Engineer: The most distinctive residue at this site is a loop tyrosine on the target, a PF05853 family protein from Caballeronia terrestris. Several residues of the binder, a 74-residue minibinder, gather around it. Here are the two sequences.
Target: MPTAPRTPLLTISHGILQAPLFQLCLGVPWGASSDTESLLQMKRYLPENARWSAFGISRAQFPIVAQSVILGGHVRVGLEDNLYLAKGKLAPGNAALVKRAVSIIESIGAEVATPDEARGILGLPRRNRR
Starting binder: DDEERRVLAFAPPVPDPGRSVLARYRRRLRAARGEDRERLRRFLEEQFGPWIDPDDLLNPPPDIAAYVVNVRRR

Computed backbone of the complex, before any changes:
Amino acid sequence: MPTAPRTPLLTISHGILQAPLFQLCLGVPWGASSDTESLLQMKRYLPENARWSAFGISRAQFPIVAQSVILGGHVRVGLEDNLYLAKGKLAPGNAALVKRAVSIIESIGAEVATPDEARGILGLPRRNRR
Amino acid sequence: DDEERRVLAFAPPVPDPGRSVLARYRRRLRAARGEDRERLRRFLEEQFGPWIDPDDLLNPPPDIAAYVVNVRRR
Repeated sequence: MPTAPRTPLLTISHGILQAPLFQLCLGVPWGASSDTESLLQMKRYLPENARWSAFGISRAQFPIVAQSVILGGHVRVGLEDNLYLAKGKLAPGNAALVKRAVSIIESIGAEVATPDEARGILGLPRRNRR
Repeated sequence: DDEERRVLAFAPPVPDPGRSVLARYRRRLRAARGEDRERLRRFLEEQFGPWIDPDDLLNPPPDIAAYVVNVRRR
């Protein structure tokens, strides 16, 4: 739900996770801007050792990928938050946005978790494969 | 597409449809009429420039979703 205050948008998972995953939304006109100071300020309000991700709306999507990684967070991207690969260039689908995010993560020296590692990070049960 | 499925398999989808910022603007744009709709279109262009075309917001690519890409710890 959008609000008038500049409070960060947080999403807390229920039931399956052992600890919450906070999702910090940046780049909203009447909310938090997409600059590094805004992200740092939102991070300071999180509990120490919180699991968190950040995401930017529209043009902020890919800059926030880099900023989140640098500050120790996870990344969120997709057509829900941004329709474009670049100024004026509509993304063909979610996979293109995810691929761009992965490219950014790896280019700045980080690594993307495997699906099994992601389950551990998010507190989801592991499943045996057949 | 097998490549697309592989790319998305390690990024679990976010379970919160219809509550995103763009979804709310899309809903507002669809519901607005006359001058209110024109004001909202101008607002979106001013705030996001060519990064949100209201026509694309109304007619987006299929499969609107968001994904978390987890970063491996050091």
What holds them together?

Analyst: Everything here, poses and binding outcomes alike, comes from computation, not from laboratory measurement. In the model, target Y84 meets binder W51, D53 and D56. W51 also covers the target's R59, A86 and K87. Elsewhere, binder residues 65 to 72 run along the target's V75 and V77 strand and on to E111, while binder helix 1 lies against A95, V98 and K99. The starting design is the first baseline.

Engineer: The first mutant combines L22H, F43V and V71Y. In the baseline, L22 in helix 2 touches target I57 and D81, F43 in helix 3 touches P29, and V71, in a loop, rests on target V69 while its backbone hydrogen-bonds to H74. How does it fare?

Analyst: It is predicted to bind worse, so the baseline stays. H22 trades I57 for D81, N82 and L83, with a hydrogen bond to the backbone of D81. V43 loses P29. Y71 spreads over V69, G73, H74, I105 and A110. Gaining contacts is evidently not enough, but they don't explain the loss, and the three substitutions can't be separated.

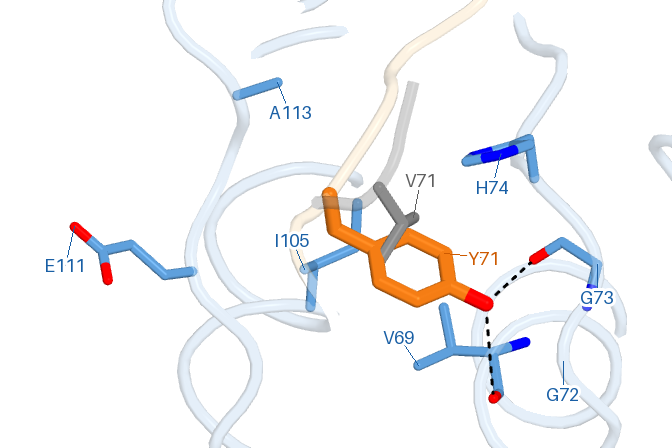
Close-up of V71Y, with the old side chain in gray, the new one in orange and target residues including V69, H74 and I105 in blue. These views use one predicted model apiece and draw its polar contacts as dashes; the text goes by what most predictions agree on, which may be fewer bonds.

Engineer: Next come D16K, L22Y and R72L together. D16 sits in a loop, only grazing target E80. L22 is on I57 and D81 again. R72 bonds backbone to backbone with E111, and its charged side chain forms salt bridges with E111 and E117.

Analyst: This mutant ranks far worse and is set aside. Y22 gains a hydrogen bond to S58 and reaches N82 and L83, while K16 touches nothing consistently. L72 keeps the backbone pairing and still lies near E111 and E117, but a neutral leucine cannot form salt bridges. That lost charge pairing may contribute, though the bundle doesn't prove it.

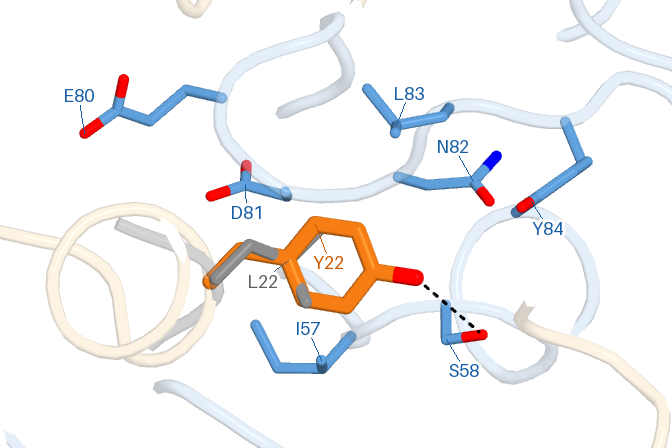
Close-up of L22Y beside target residues I57, S58, D81, N82 and L83.

Engineer: Now a single substitution, F48Y. F48 is in helix 3, against target P29 and I57. Does a hydroxyl matter there?

Analyst: The prediction shows no real difference, and the baseline is kept. Y48 holds P29 and I57 and adds S58, while nearby L22 loses I57. Tyrosine keeps the aromatic ring, which probably explains why it is tolerated.

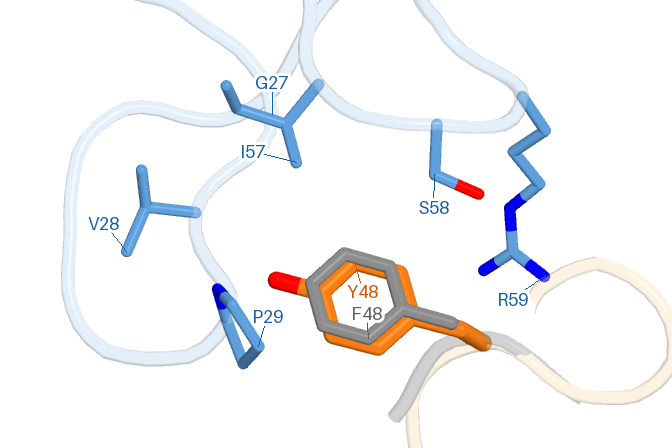
Close-up of F48Y, with target residues P29, I57 and S58 among those drawn.

Engineer: What about I64R? I64 is a loop residue lying on target L79 and E80.

Analyst: I64R comes out behind in the prediction, so I64 remains. R64 has only marginal contact with L79 and E80. Having an acid nearby doesn't rescue it; losing a greasy side chain beside L79 is a plausible reason.

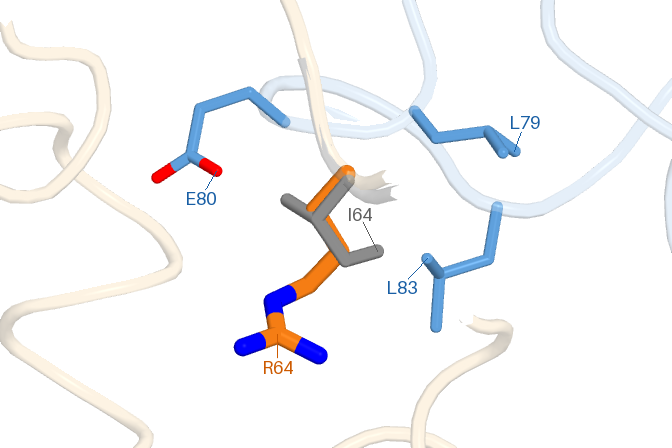
Close-up of I64R next to target residues L79, E80 and L83.

Engineer: F43K, then. That is the helix 3 phenylalanine touching target P29, this time changed alone.

Analyst: It ranks about level with the baseline, which is not replaced. K43 makes no lasting contact with the target, and W51 loses its contact with Y84. The contact between F43 and P29 therefore seems to add little to predicted binding.

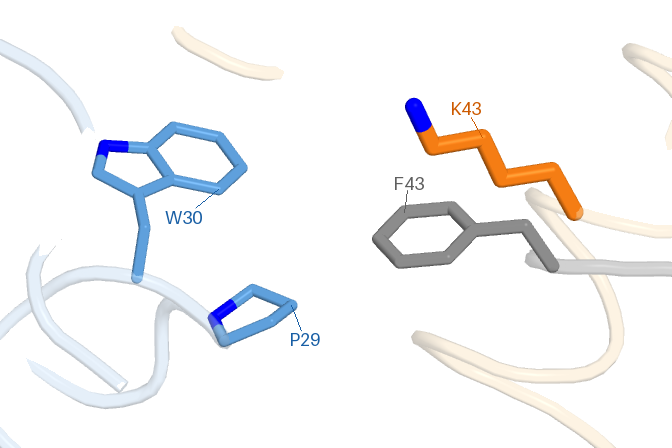
Close-up of F43K, with target residues P29 and W30 drawn.

Engineer: The next mutant carries S20Y, V21I and R24F. S20, in a loop, contacts target E80 and hydrogen-bonds to both its side chain and its backbone. V21 touches I57 from helix 2, and R24, in the same helix, has no settled target partner.

Analyst: The calculation disfavors it, and none of the three is carried forward. Y20 hydrogen-bonds to T11, and its backbone bonds to E80. I21 moves from I57 to T7 and V28, and F24 finds P5. The larger side chains may disturb the local fit, but which substitution costs most is unknown.

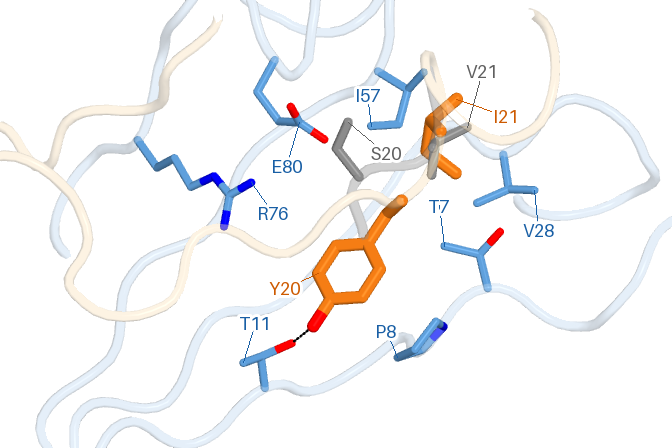
Close-up of S20Y and V21I, with target residues T7, T11, V28, I57 and E80 among those shown.

Engineer: Back to the tyrosine. W51L changes the loop tryptophan that covers target R59, Y84, A86 and K87. Is a smaller hydrophobic residue enough?

Analyst: W51L is predicted to bind worse, so W51 stays. L51 still touches R59 and K87 but no longer reaches Y84 or A86. Leucine is smaller and has no aromatic ring, which likely accounts for the loss.

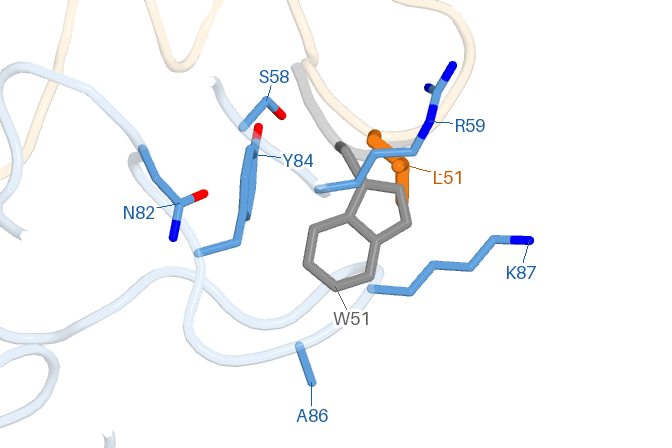
Close-up of W51L, with target residues R59, Y84, A86 and K87 among those drawn.

Engineer: Next is L57W with D63A and R74E. L57, in helix 4, makes slight contact with target L83. The backbone of loop residue D63 hydrogen-bonds to N94. R74, at the binder's C-terminus, has no settled contact.

Analyst: The mutant ranks far worse, and the baseline stands. W57 makes fuller contact with L83, and the backbone of A63 still bonds to N94. Meanwhile E74 places a negative charge near the target's E111. That repulsion is a reasonable suspect, but only a suspect, since three substitutions arrive together.

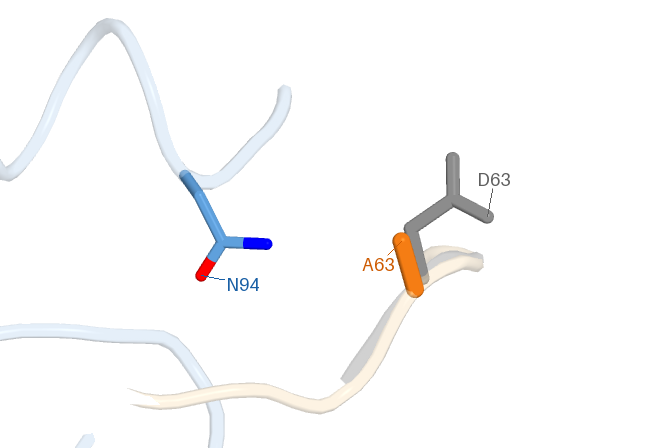
Close-up of D63A, with target residue N94 drawn.

Engineer: Consider P12T alone. P12 is in the loop after helix 1 and has only a passing contact with target L122.

Analyst: This one comes out ahead in the prediction and becomes the new baseline. T12 sits more firmly against L122, and neighboring A11 now meets V98. Threonine's methyl group suits a leucine, which may help, though such small contact changes explain the gain only partly.

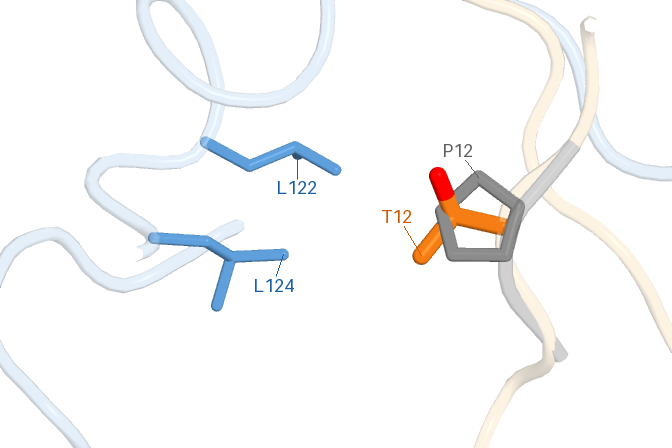
Close-up of P12T, with target residues L122 and L124 drawn.

Engineer: On that baseline, A66S. A66 lies in a loop against target R76 and E80.

Analyst: A66S ranks about the same and is not adopted. S66 keeps R76, gives up E80 and hydrogen-bonds to D81, while binder V69 loses I105. The small serine fits, but its added polar contact brings no predicted advantage.

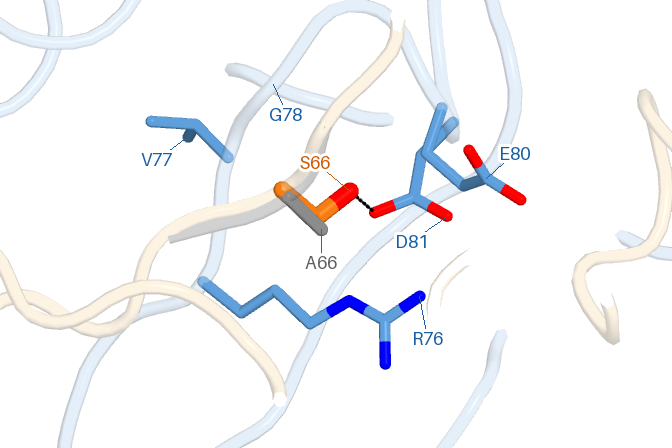
Close-up of A66S, with target residues R76, E80 and D81 among those drawn.

Engineer: Does F48Y behave differently now that T12 is in place? F48 still rests on P29 and I57.

Analyst: No, it again ranks level, and F48 is retained. Y48 once more adds S58 to P29 and I57, and this time L22 gains N82. The earlier inference holds: the aromatic ring matters more here than the hydroxyl.

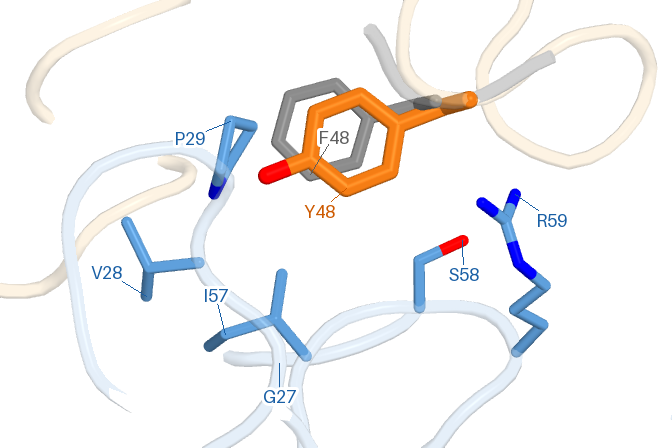
Close-up of F48Y on the baseline containing T12, with target residues P29, I57 and S58 among those shown.

Engineer: And I64P? I64 is still the loop residue on target L79 and E80.

Analyst: The calculation neither favors nor disfavors it, so I64 stays. P64 keeps L79 but loses E80, while L22 picks up E80 and lets go of I57. Proline is nonpolar, which may be why it is tolerated beside L79 when arginine is not.

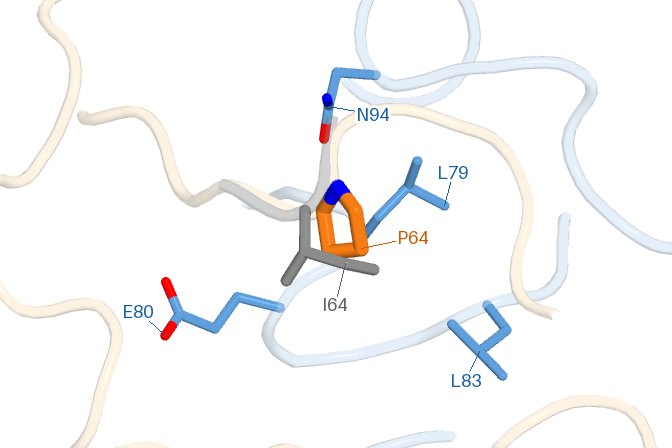
Close-up of I64P, with target residues L79, E80, L83 and N94 drawn.

Engineer: Now S20G, D53S and D63N together. The S20 side chain hydrogen-bonds to E80, while D53 and D63 use their backbones to bond to Y84 and N94.

Analyst: The mutant is favored by the calculation, and all three substitutions enter the baseline. G20 gives up the side-chain bonds but makes a backbone bond to E80, as does R19. S53 and N63 keep their backbone bonds to Y84 and N94, and L22 gains N82. Removing two negative charges from the binder may help, but the contacts don't show which substitution matters.

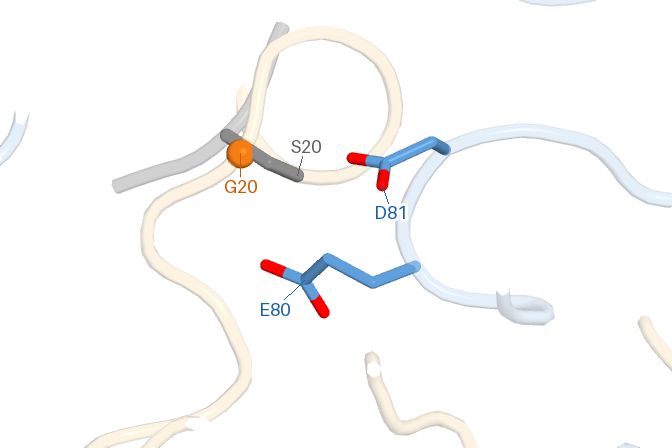
Close-up of S20G, with target residues E80 and D81 drawn.

Engineer: Next, E4H, A65E and R72V. E4 touches target A95 from helix 1. A65 bonds backbone to backbone with L79 and E80, and R72 does so with E111, alongside its salt bridges to E111 and E117.

Analyst: It ranks far worse, leaving the baseline unchanged. The model gives no trustworthy placement for this mutant, so its new contacts can't be described. V72 cannot carry R72's positive charge, and E65 would bring an acid close to E80. Either could hurt, but neither is isolated.

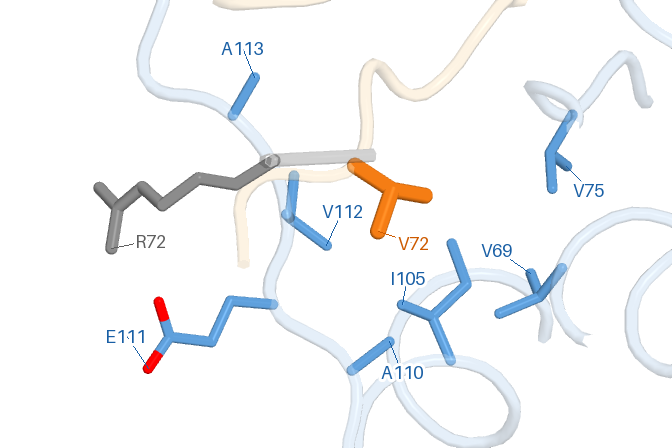
Close-up of R72V, with the mutant laid onto the earlier design's pose and target residues E111, V112 and A113 among those drawn.

Engineer: V69F is a single substitution in the binder's strand. Binder V69 pairs backbone to backbone with target V75 and also touches I105 and V112.

Analyst: V69F is predicted to bind worse, and valine is kept. F69 preserves the strand pairing and reaches V77, V98 and A101, but loses I105 and V112. Around it, L8 loses A95, T12 loses L122 and Y67 loses V98. Phenylalanine is probably too large for this spot.

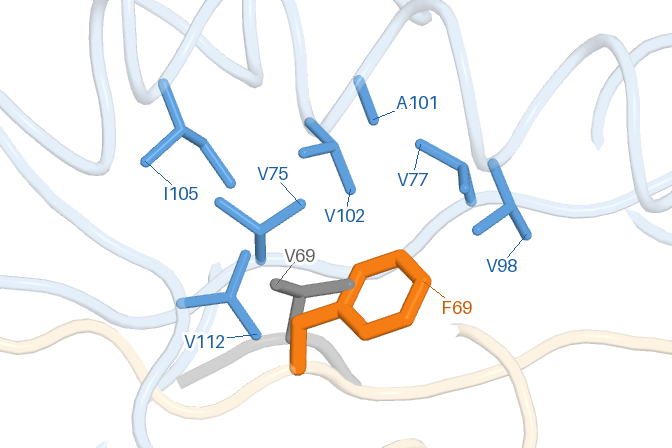
Close-up of V69F, with target residues V75, V77, V98, A101, I105 and V112 among those drawn.

Engineer: Then W51H, I64K and N70I. W51 covers R59, Y84, A86 and K87, and I64 lies on L79 and E80. N70 hydrogen-bonds to H74, touches A118, I121 and L122, and pairs through its backbone with A113.

Analyst: This mutant ranks far worse and is not carried forward. H51 loses Y84 and A86, and K64 barely meets L79 and E80. I70 keeps its surroundings and the backbone pairing but loses the hydrogen bond to H74; T12 also loses L122. Smaller or more polar side chains at 51 and 64 probably hurt, while the share due to N70I is unresolved.

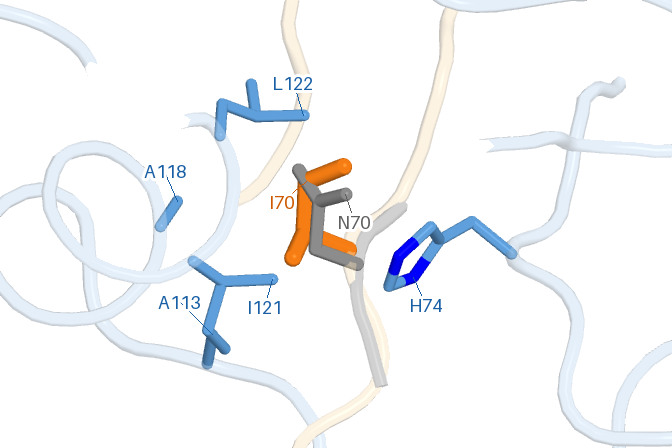
Close-up of N70I, with target residues H74, A113, A118, I121 and L122 drawn.

Engineer: So which design is best overall?

Analyst: The baseline carrying P12T, S20G, D53S and D63N. It is predicted to bind far better than the starting design.
Final binder: DDEERRVLAFATPVPDPGRGVLARYRRRLRAARGEDRERLRRFLEEQFGPWISPDDLLNPPPNIAAYVVNVRRR

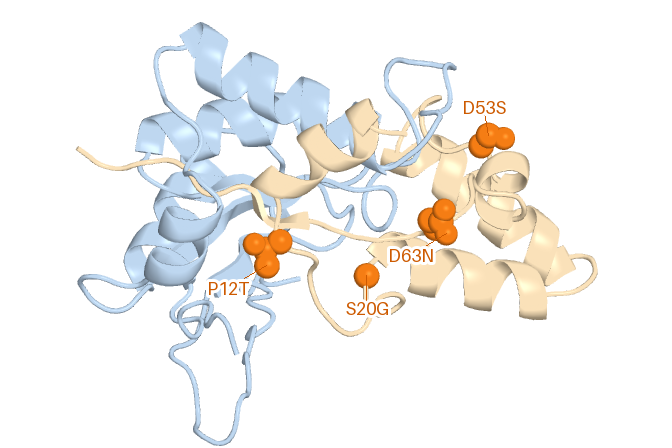
The whole final complex, with the target in pale blue, the binder in pale orange and the side chains that differ from the start as orange spheres.

Engineer: What does this target want from a binder?

Analyst: The predictions favor a large aromatic at binder position 51, covering R59, Y84, A86 and K87; leucine alone ranks worse there. At 48, either phenylalanine or tyrosine serves against P29 and I57. Position 64 favors a nonpolar residue beside L79: isoleucine and proline rank alike, arginine worse. At 69, valine is preferred to phenylalanine.

Engineer: And the polar positions?

Analyst: Arginine at 72 looks valuable opposite E111 and E117, since both mutants lacking it rank far worse, though each also carries other substitutions. N70's bond to H74 deserves the same cautious respect. Threonine at 12 is favored near L122. Glycine at 20, serine at 53 and asparagine at 63 are favored only as a set. Position 43 is more forgiving, as lysine ranks level there.

Engineer: What should be avoided?

Analyst: The predictions advise against shrinking W51, putting a long charged side chain at 64 or enlarging V69. Adding acids near E80 or E111 also looks risky, though that is not tested alone. Finally, new contacts are no guarantee: several mutants gain them and still rank worse.